Side-chain swaps in a minibinder against a DUF4362 protein

A lone tryptophan sits on a strand near the end of the target, a DUF4362 domain-containing protein from Bacillus weihaiensis. It shares the binding site with leucine, valine and methionine side chains, several acidic residues and a few basic ones. The binder is a 65-residue miniprotein that faces this surface with two helices and the loop between them. Nothing here has been measured, and every structure and effect on binding is a model's prediction.

Target sequence: MNENELSRGVSSDFIPSVEDIVDSHGDIRNLETFFTYLEKVSEKVPETIRVVKYTTEGAPIIHDLAYDGENHIISTIDSTRDEFGQGDISRAICKSIEKEEMVDRTDYSLSGCDVVEHDRLILVEWE

Starting binder: QRRAVYVVEVEVDGRRFVAEFELPADASRREVLEAALRELYKKYGYMRRWRAVAKALEEKLRRAQ

On the binder's first helix, Arg38 rests on that tryptophan, Trp126. Binder Tyr41 lies against the target's Gly26, Leu121, Val124 and Trp126 and hydrogen bonds to its Asp23 and Lys53. The second helix runs past target Arg120, Leu121 and Arg105. Each round alters the parent sequence, meaning the best design so far, and is compared with it.

Round 1 combines R30K, Y41W and R48E, and predicted affinity is much lower. In the parent sequence, Arg30 touches target Val103, and Arg48 lies against target Glu117 and Arg120. The variant cannot be placed reliably on the target. Tryptophan is bulkier than binder Tyr41 and lacks its hydroxyl, a plausible cause, but any of the swaps could be responsible.

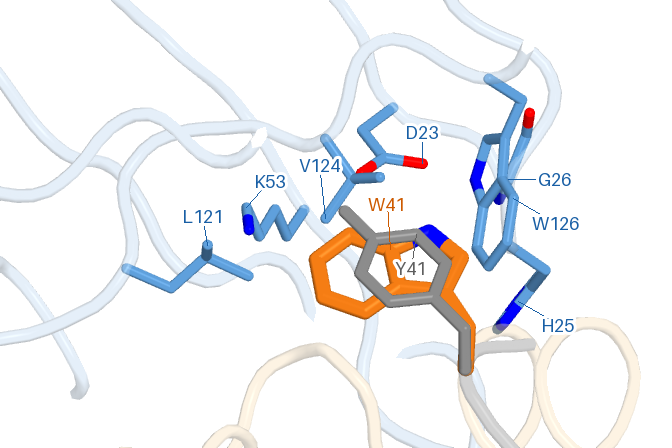
Y41W is overlaid on the parent pose near target Asp23, Lys53 and Trp126, with the old side chain gray, the new one orange and target residues blue. Here and below, any dashes link polar atoms that lie close in one sampled model; a bond that most other predictions lack is treated as absent in the text.

Round 2 tries R15K, which is predicted to weaken binding. Arg15 sits on the binder's second strand with no lasting hold on the target, and lysine keeps its charge, yet the modelled complex becomes uncertain. The contacts do not explain this.

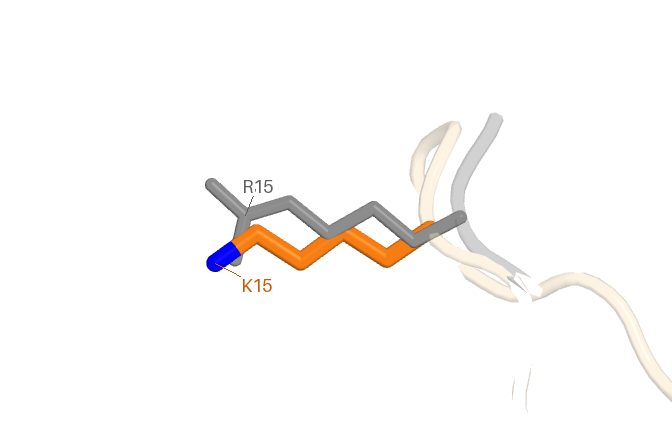
R15K is overlaid on the parent pose, with no target residue near enough to draw.

With R30Y, Y41V and E58R, round 3 is expected to give a much weaker binder. No dependable complex emerges. Valine is probably too short to reach the partners of binder Tyr41, and E58R puts a positive charge where the binder had a salt bridge to target Arg105. Neither effect can be separated from that of the tyrosine introduced near target Val103.

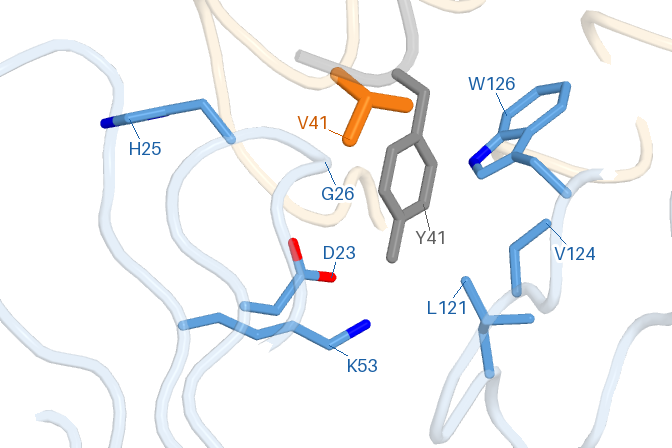
Y41V is overlaid on the parent pose among target Asp23, Lys53, Leu121 and Val124.

Round 4 brings E34L, L37V and W50F, and predicted affinity is higher. On the first helix, binder Glu34 sat near the like charge of target Asp104, whereas Leu34 packs against that residue, presumably relieving repulsion. Binder Val37 only grazes target Arg105 and Trp126, as the leucine did, and Phe50 on the second helix keeps the contact with target Leu121. Binder Arg48 also gains a hydrogen bond to the backbone of target Val116. This round cannot divide the credit, and all three swaps enter the parent sequence.

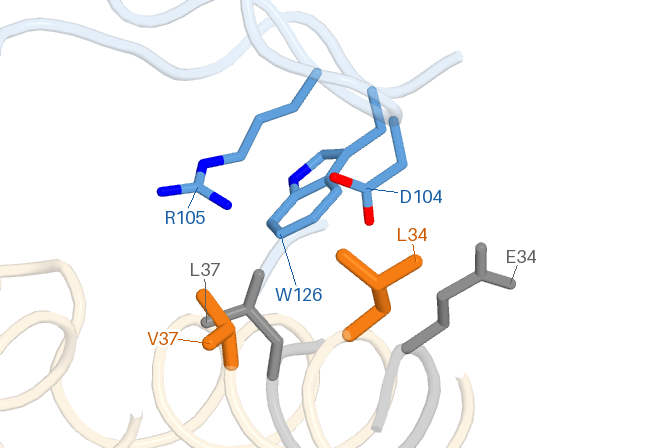
E34L and L37V are shown with target Asp104, Arg105 and Trp126.

In round 5, R38M, K42Q and R51N together are predicted to weaken binding greatly. Before the swaps, binder Arg38 lies on target Trp126, binder Lys42 meets target His25, and binder Arg51 brushes target Glu100, Ser109 and Leu121. Afterwards the binder's position is unclear. Losing three positive charges may be costly against so acidic a target.

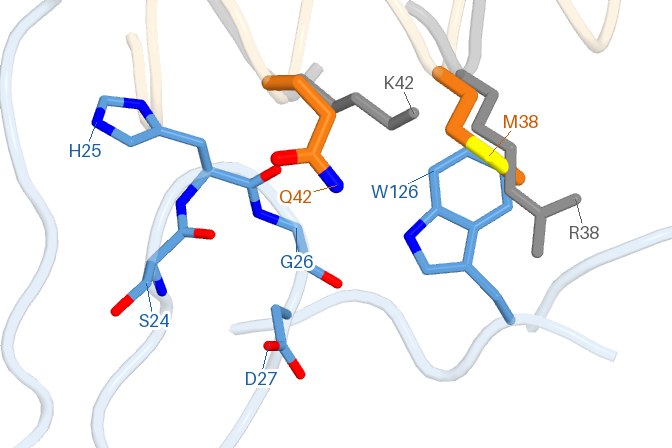
R38M and K42Q are overlaid on the parent pose beside target His25 and Trp126.

Round 6 makes the single swap E58D, and the result is expected to be a much stronger binder. In the current parent sequence, Glu58 on the second helix no longer has a steady partner. Asp58 nestles against target Met102 and hydrogen bonds to the backbone of target Val103, while binder Val37 settles onto target Arg105. Since the charge is unchanged, the likely lesson is reach: the shorter side chain seems to hold its carboxylate at a suitable distance from this target loop. The swap is kept.

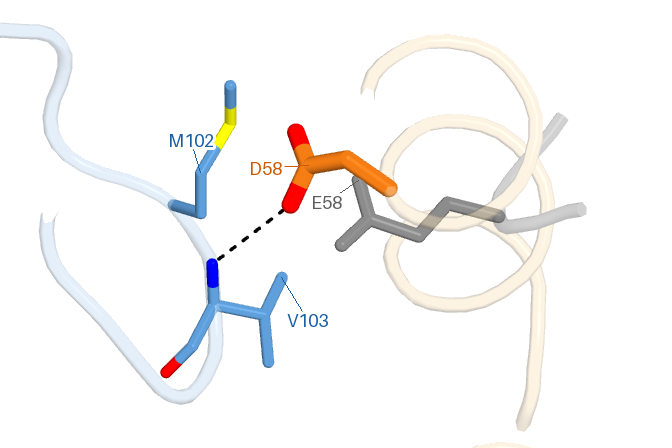
E58D is shown by target Met102 and Val103, with the old binder overlaid on the new pose.

Round 7 tests R62Y, and predicted affinity is far lower. Binder Arg62 lies against target Val103, while the tyrosine variant finds no convincing placement. A rigid ring may fit this loop less easily than a flexible, positive side chain.

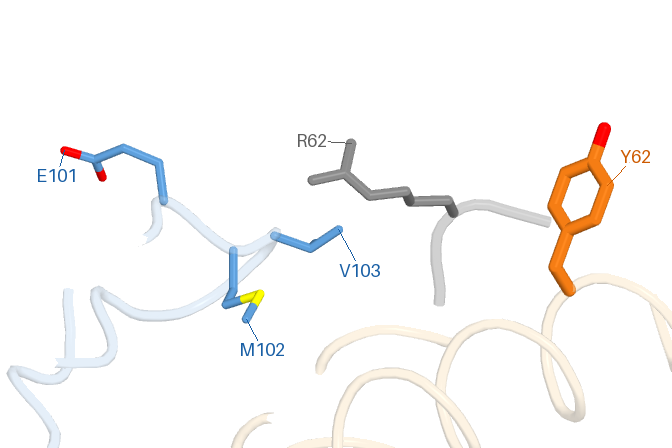
R62Y is overlaid on the parent pose next to target Glu101, Met102 and Val103.

G45L, in round 8, is predicted to weaken binding sharply. Gly45, in the binder's loop, makes a backbone hydrogen bond to target Lys53. Leucine instead packs against target Lys53, Leu121, Leu123 and Val124, and the binder shifts. Its Tyr41 leaves target Asp23 and engages target Arg105, its Val37 loses that arginine, and its Lys43 meets target Thr56. The added hydrophobic contact apparently comes at the price of displacing a better arrangement.

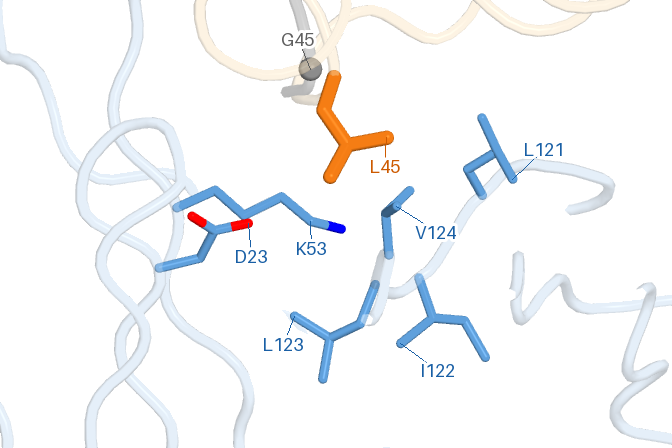
G45L is shown among target Lys53, Leu121, Leu123 and Val124.

Round 9 introduces R30W, for a much lower predicted affinity. Binder Arg30 only skims target Val103, and with tryptophan the binding geometry is unresolved. So faint a contact does not account for so large a loss.

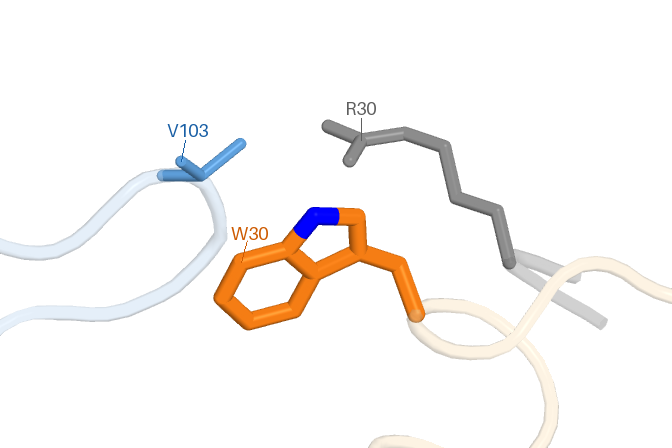
R30W is shown beside target Val103.

Round 10 restores a starting residue with V37L and is expected to yield a weaker binder. Both side chains contact target Arg105 and Trp126, but with leucine, binder Tyr41 loses its packing against target Leu121. The smaller valine may let the helix seat better, which suggests that it contributed in round 4.

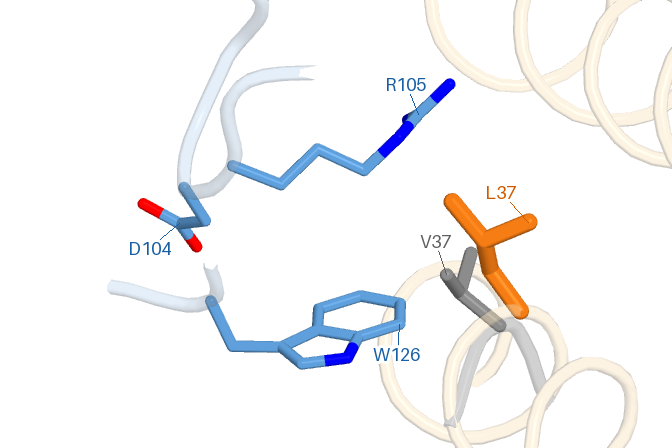
V37L is shown with target Asp104, Arg105 and Trp126.

In round 11, D58Y is predicted to weaken binding severely. No trustworthy pose replaces the hold of binder Asp58 on target Met102 and Val103. With both glutamate and tyrosine faring worse, this position appears to favor a short side chain that can bond to the backbone.

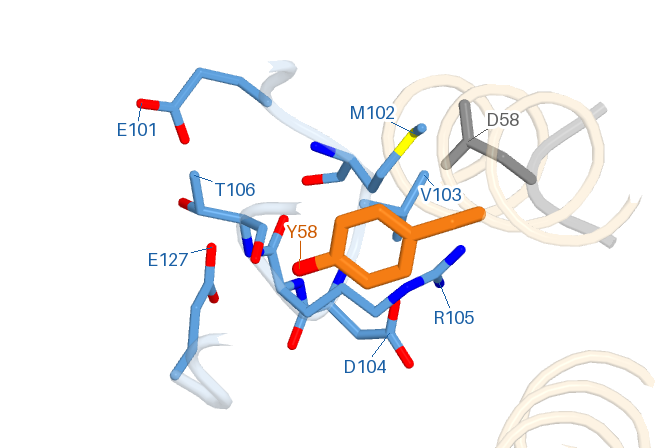
D58Y is overlaid on the parent pose near target Met102, Val103 and Arg105.

Round 12 joins L34F, Y41V and D58Y, and predicted affinity is again far lower. The swaps alter the binder's contacts with target Asp104, the patch around Val124 and the Met102 loop, and the complex is left in doubt. D58Y is already damaging alone, so little can be learned about the other two.

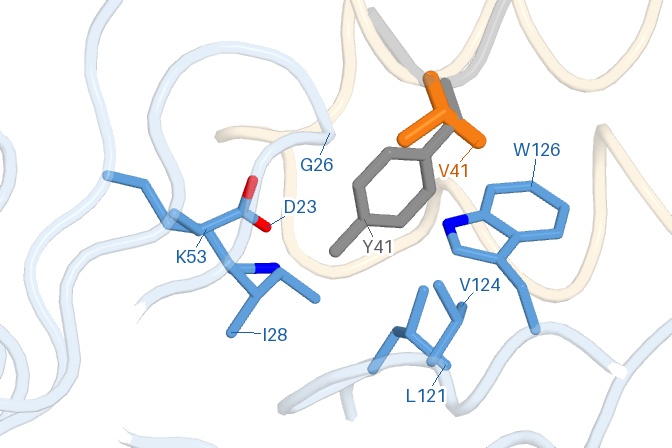
Y41V is overlaid on the parent pose by target Asp23, Leu121, Val124 and Trp126.

The round 13 variant, carrying R38F, G45W and L61Y, is expected to be a far weaker binder. Aromatic rings replace residues that met target Trp126, Lys53 and Val103, respectively, and no clear binding mode is found. Crowding at binder position 45 would agree with round 8, though it is not isolated here.

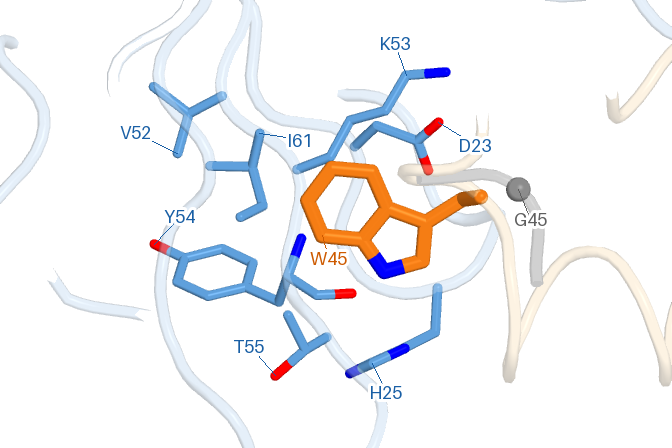
G45W is overlaid on the parent pose near target Lys53, Tyr54 and Thr55.

Round 14 applies L34Y, R51M and L61A, which are predicted to weaken binding substantially. In the parent sequence, Arg51 now forms a salt bridge with target Glu98 and a hydrogen bond to target Ser109, roles that methionine is ill suited to fill. Alanine also offers target Val103 less surface, and tyrosine adds bulk by target Asp104. These remain guesses, since the variant has no reliable structure with the target.

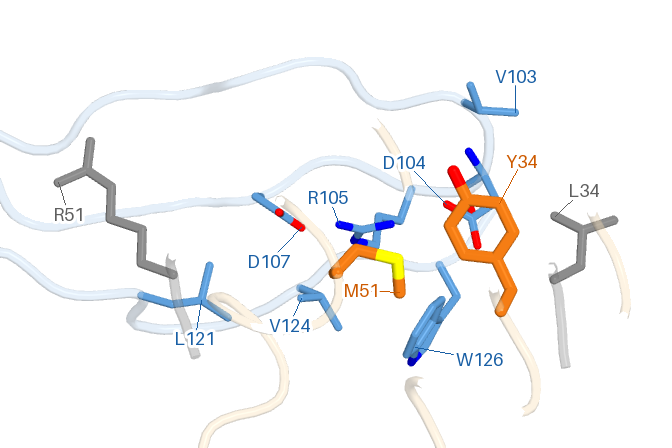
R51M and L34Y are overlaid on the parent pose with target Asp104, Arg105, Asp107 and Leu121.

Round 15 makes the swap A54S, and predicted affinity is higher. Ala54, on the binder's second helix, has a backbone hydrogen bond to target Arg105. Serine retains it and adds hydrogen bonds to target Arg105 and Asp107. A hydroxyl can both donate and accept, which probably suits this oppositely charged pair while adding little bulk. Ser54 joins the parent sequence.

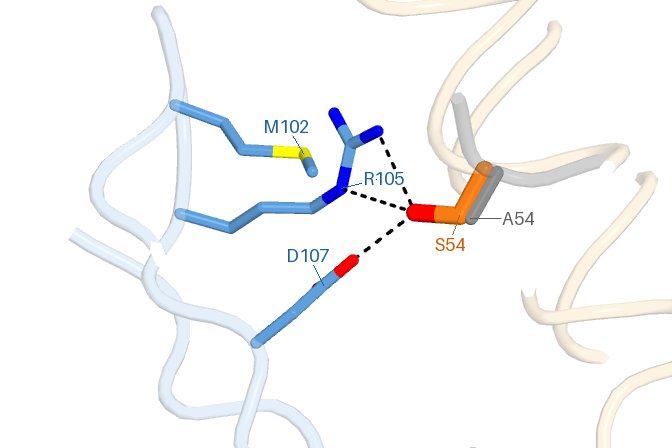
A54S is shown with target Met102, Arg105 and Asp107.

With R51D, round 16 is expected to produce a much weaker binder. Binder Arg51 pairs with target Glu98, lies along Ser109 and Arg120, and bonds to the backbone of Leu110. Aspartate keeps target Arg120 and finds the backbone of target Leu121, while binder Arg48 regains its bond to target Val116. However, the Glu98 salt bridge disappears, as does one between binder Lys55 and target Glu100. The new hydrogen bonds seemingly cannot repay the lost charge pairing.

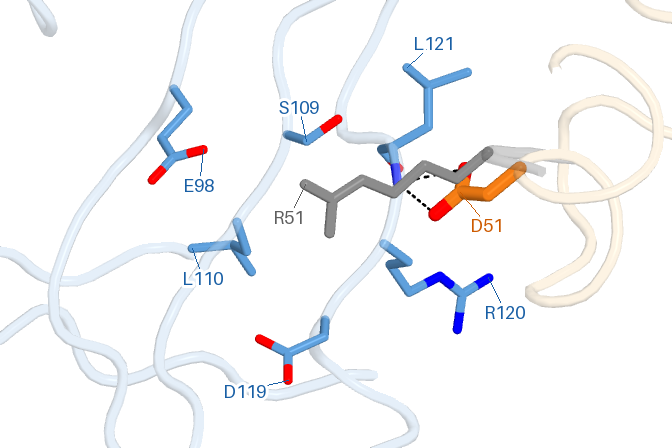
R51D is shown among target Glu98, Ser109, Arg120 and Leu121.

Round 17 tries L57Y, which is predicted to weaken binding greatly. Binder Leu57 makes only glancing contact with target Arg105, and the variant's placement is uncertain. The leucine might matter more to the binder's own fold, but the contacts leave this open.

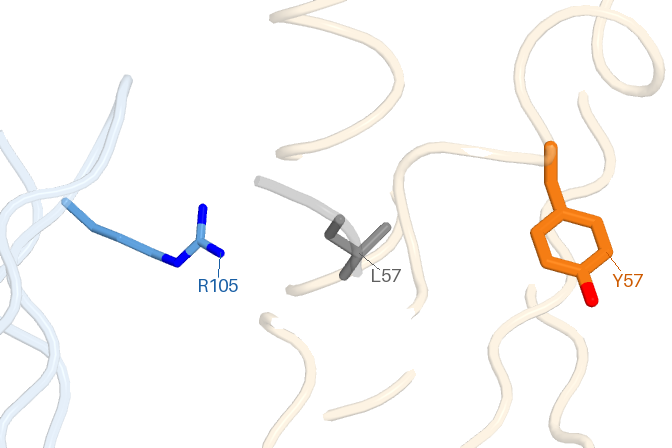
L57Y is overlaid on the parent pose beside target Arg105.

The best design overall is the one from round 15. It carries E34L, L37V, W50F, A54S and E58D, forms a confidently modelled interface, and has a much higher predicted affinity than the starting binder.

Final binder: QRRAVYVVEVEVDGRRFVAEFELPADASRREVLLAAVRELYKKYGYMRRFRAVSKALDEKLRRAQ

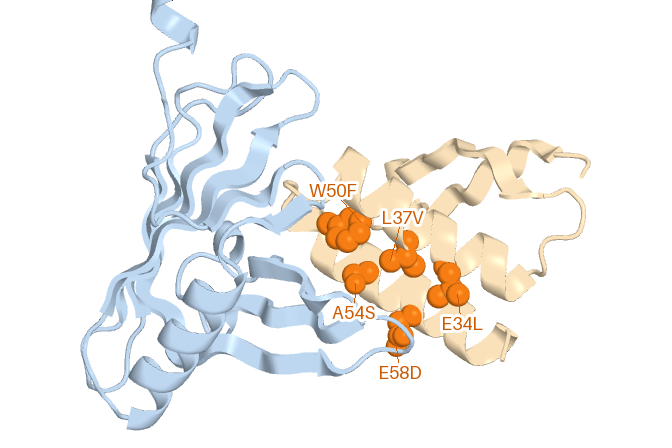
The whole final complex has the target in pale blue and the binder in pale orange, with side chains that differ from the start as orange spheres.

On the binder's first helix, the predictions favor keeping Tyr41, with its ring against target Leu121, Val124 and Trp126 and a hydrogen bond to target Asp23. Around it, the best design has a compact Val37 by target Arg105, an uncharged Leu34 by target Asp104, and long, basic Arg38 and Lys42 on target Trp126 and His25. In the binder's loop, glycine is preferred at 45, next to Tyr46, which lies along target Lys53 to Thr55.

On the second helix, the predictions favor small polar side chains at 54 and 58: serine to bond with target Arg105 and Asp107, and aspartate to meet the backbone of target Val103. Binder Arg51 and Lys55 supply positive charge for target Glu98 and Glu100. Binder Phe50 covers target Leu121, and binder Leu61 and Arg62 rest on target Val103. The changes to avoid, as modelled, are a negative charge at binder position 51, bulk at 45, and aromatic rings at 30, 57, 58 or 62. Replacing binder Tyr41 also looks risky, although it is only tested alongside other swaps.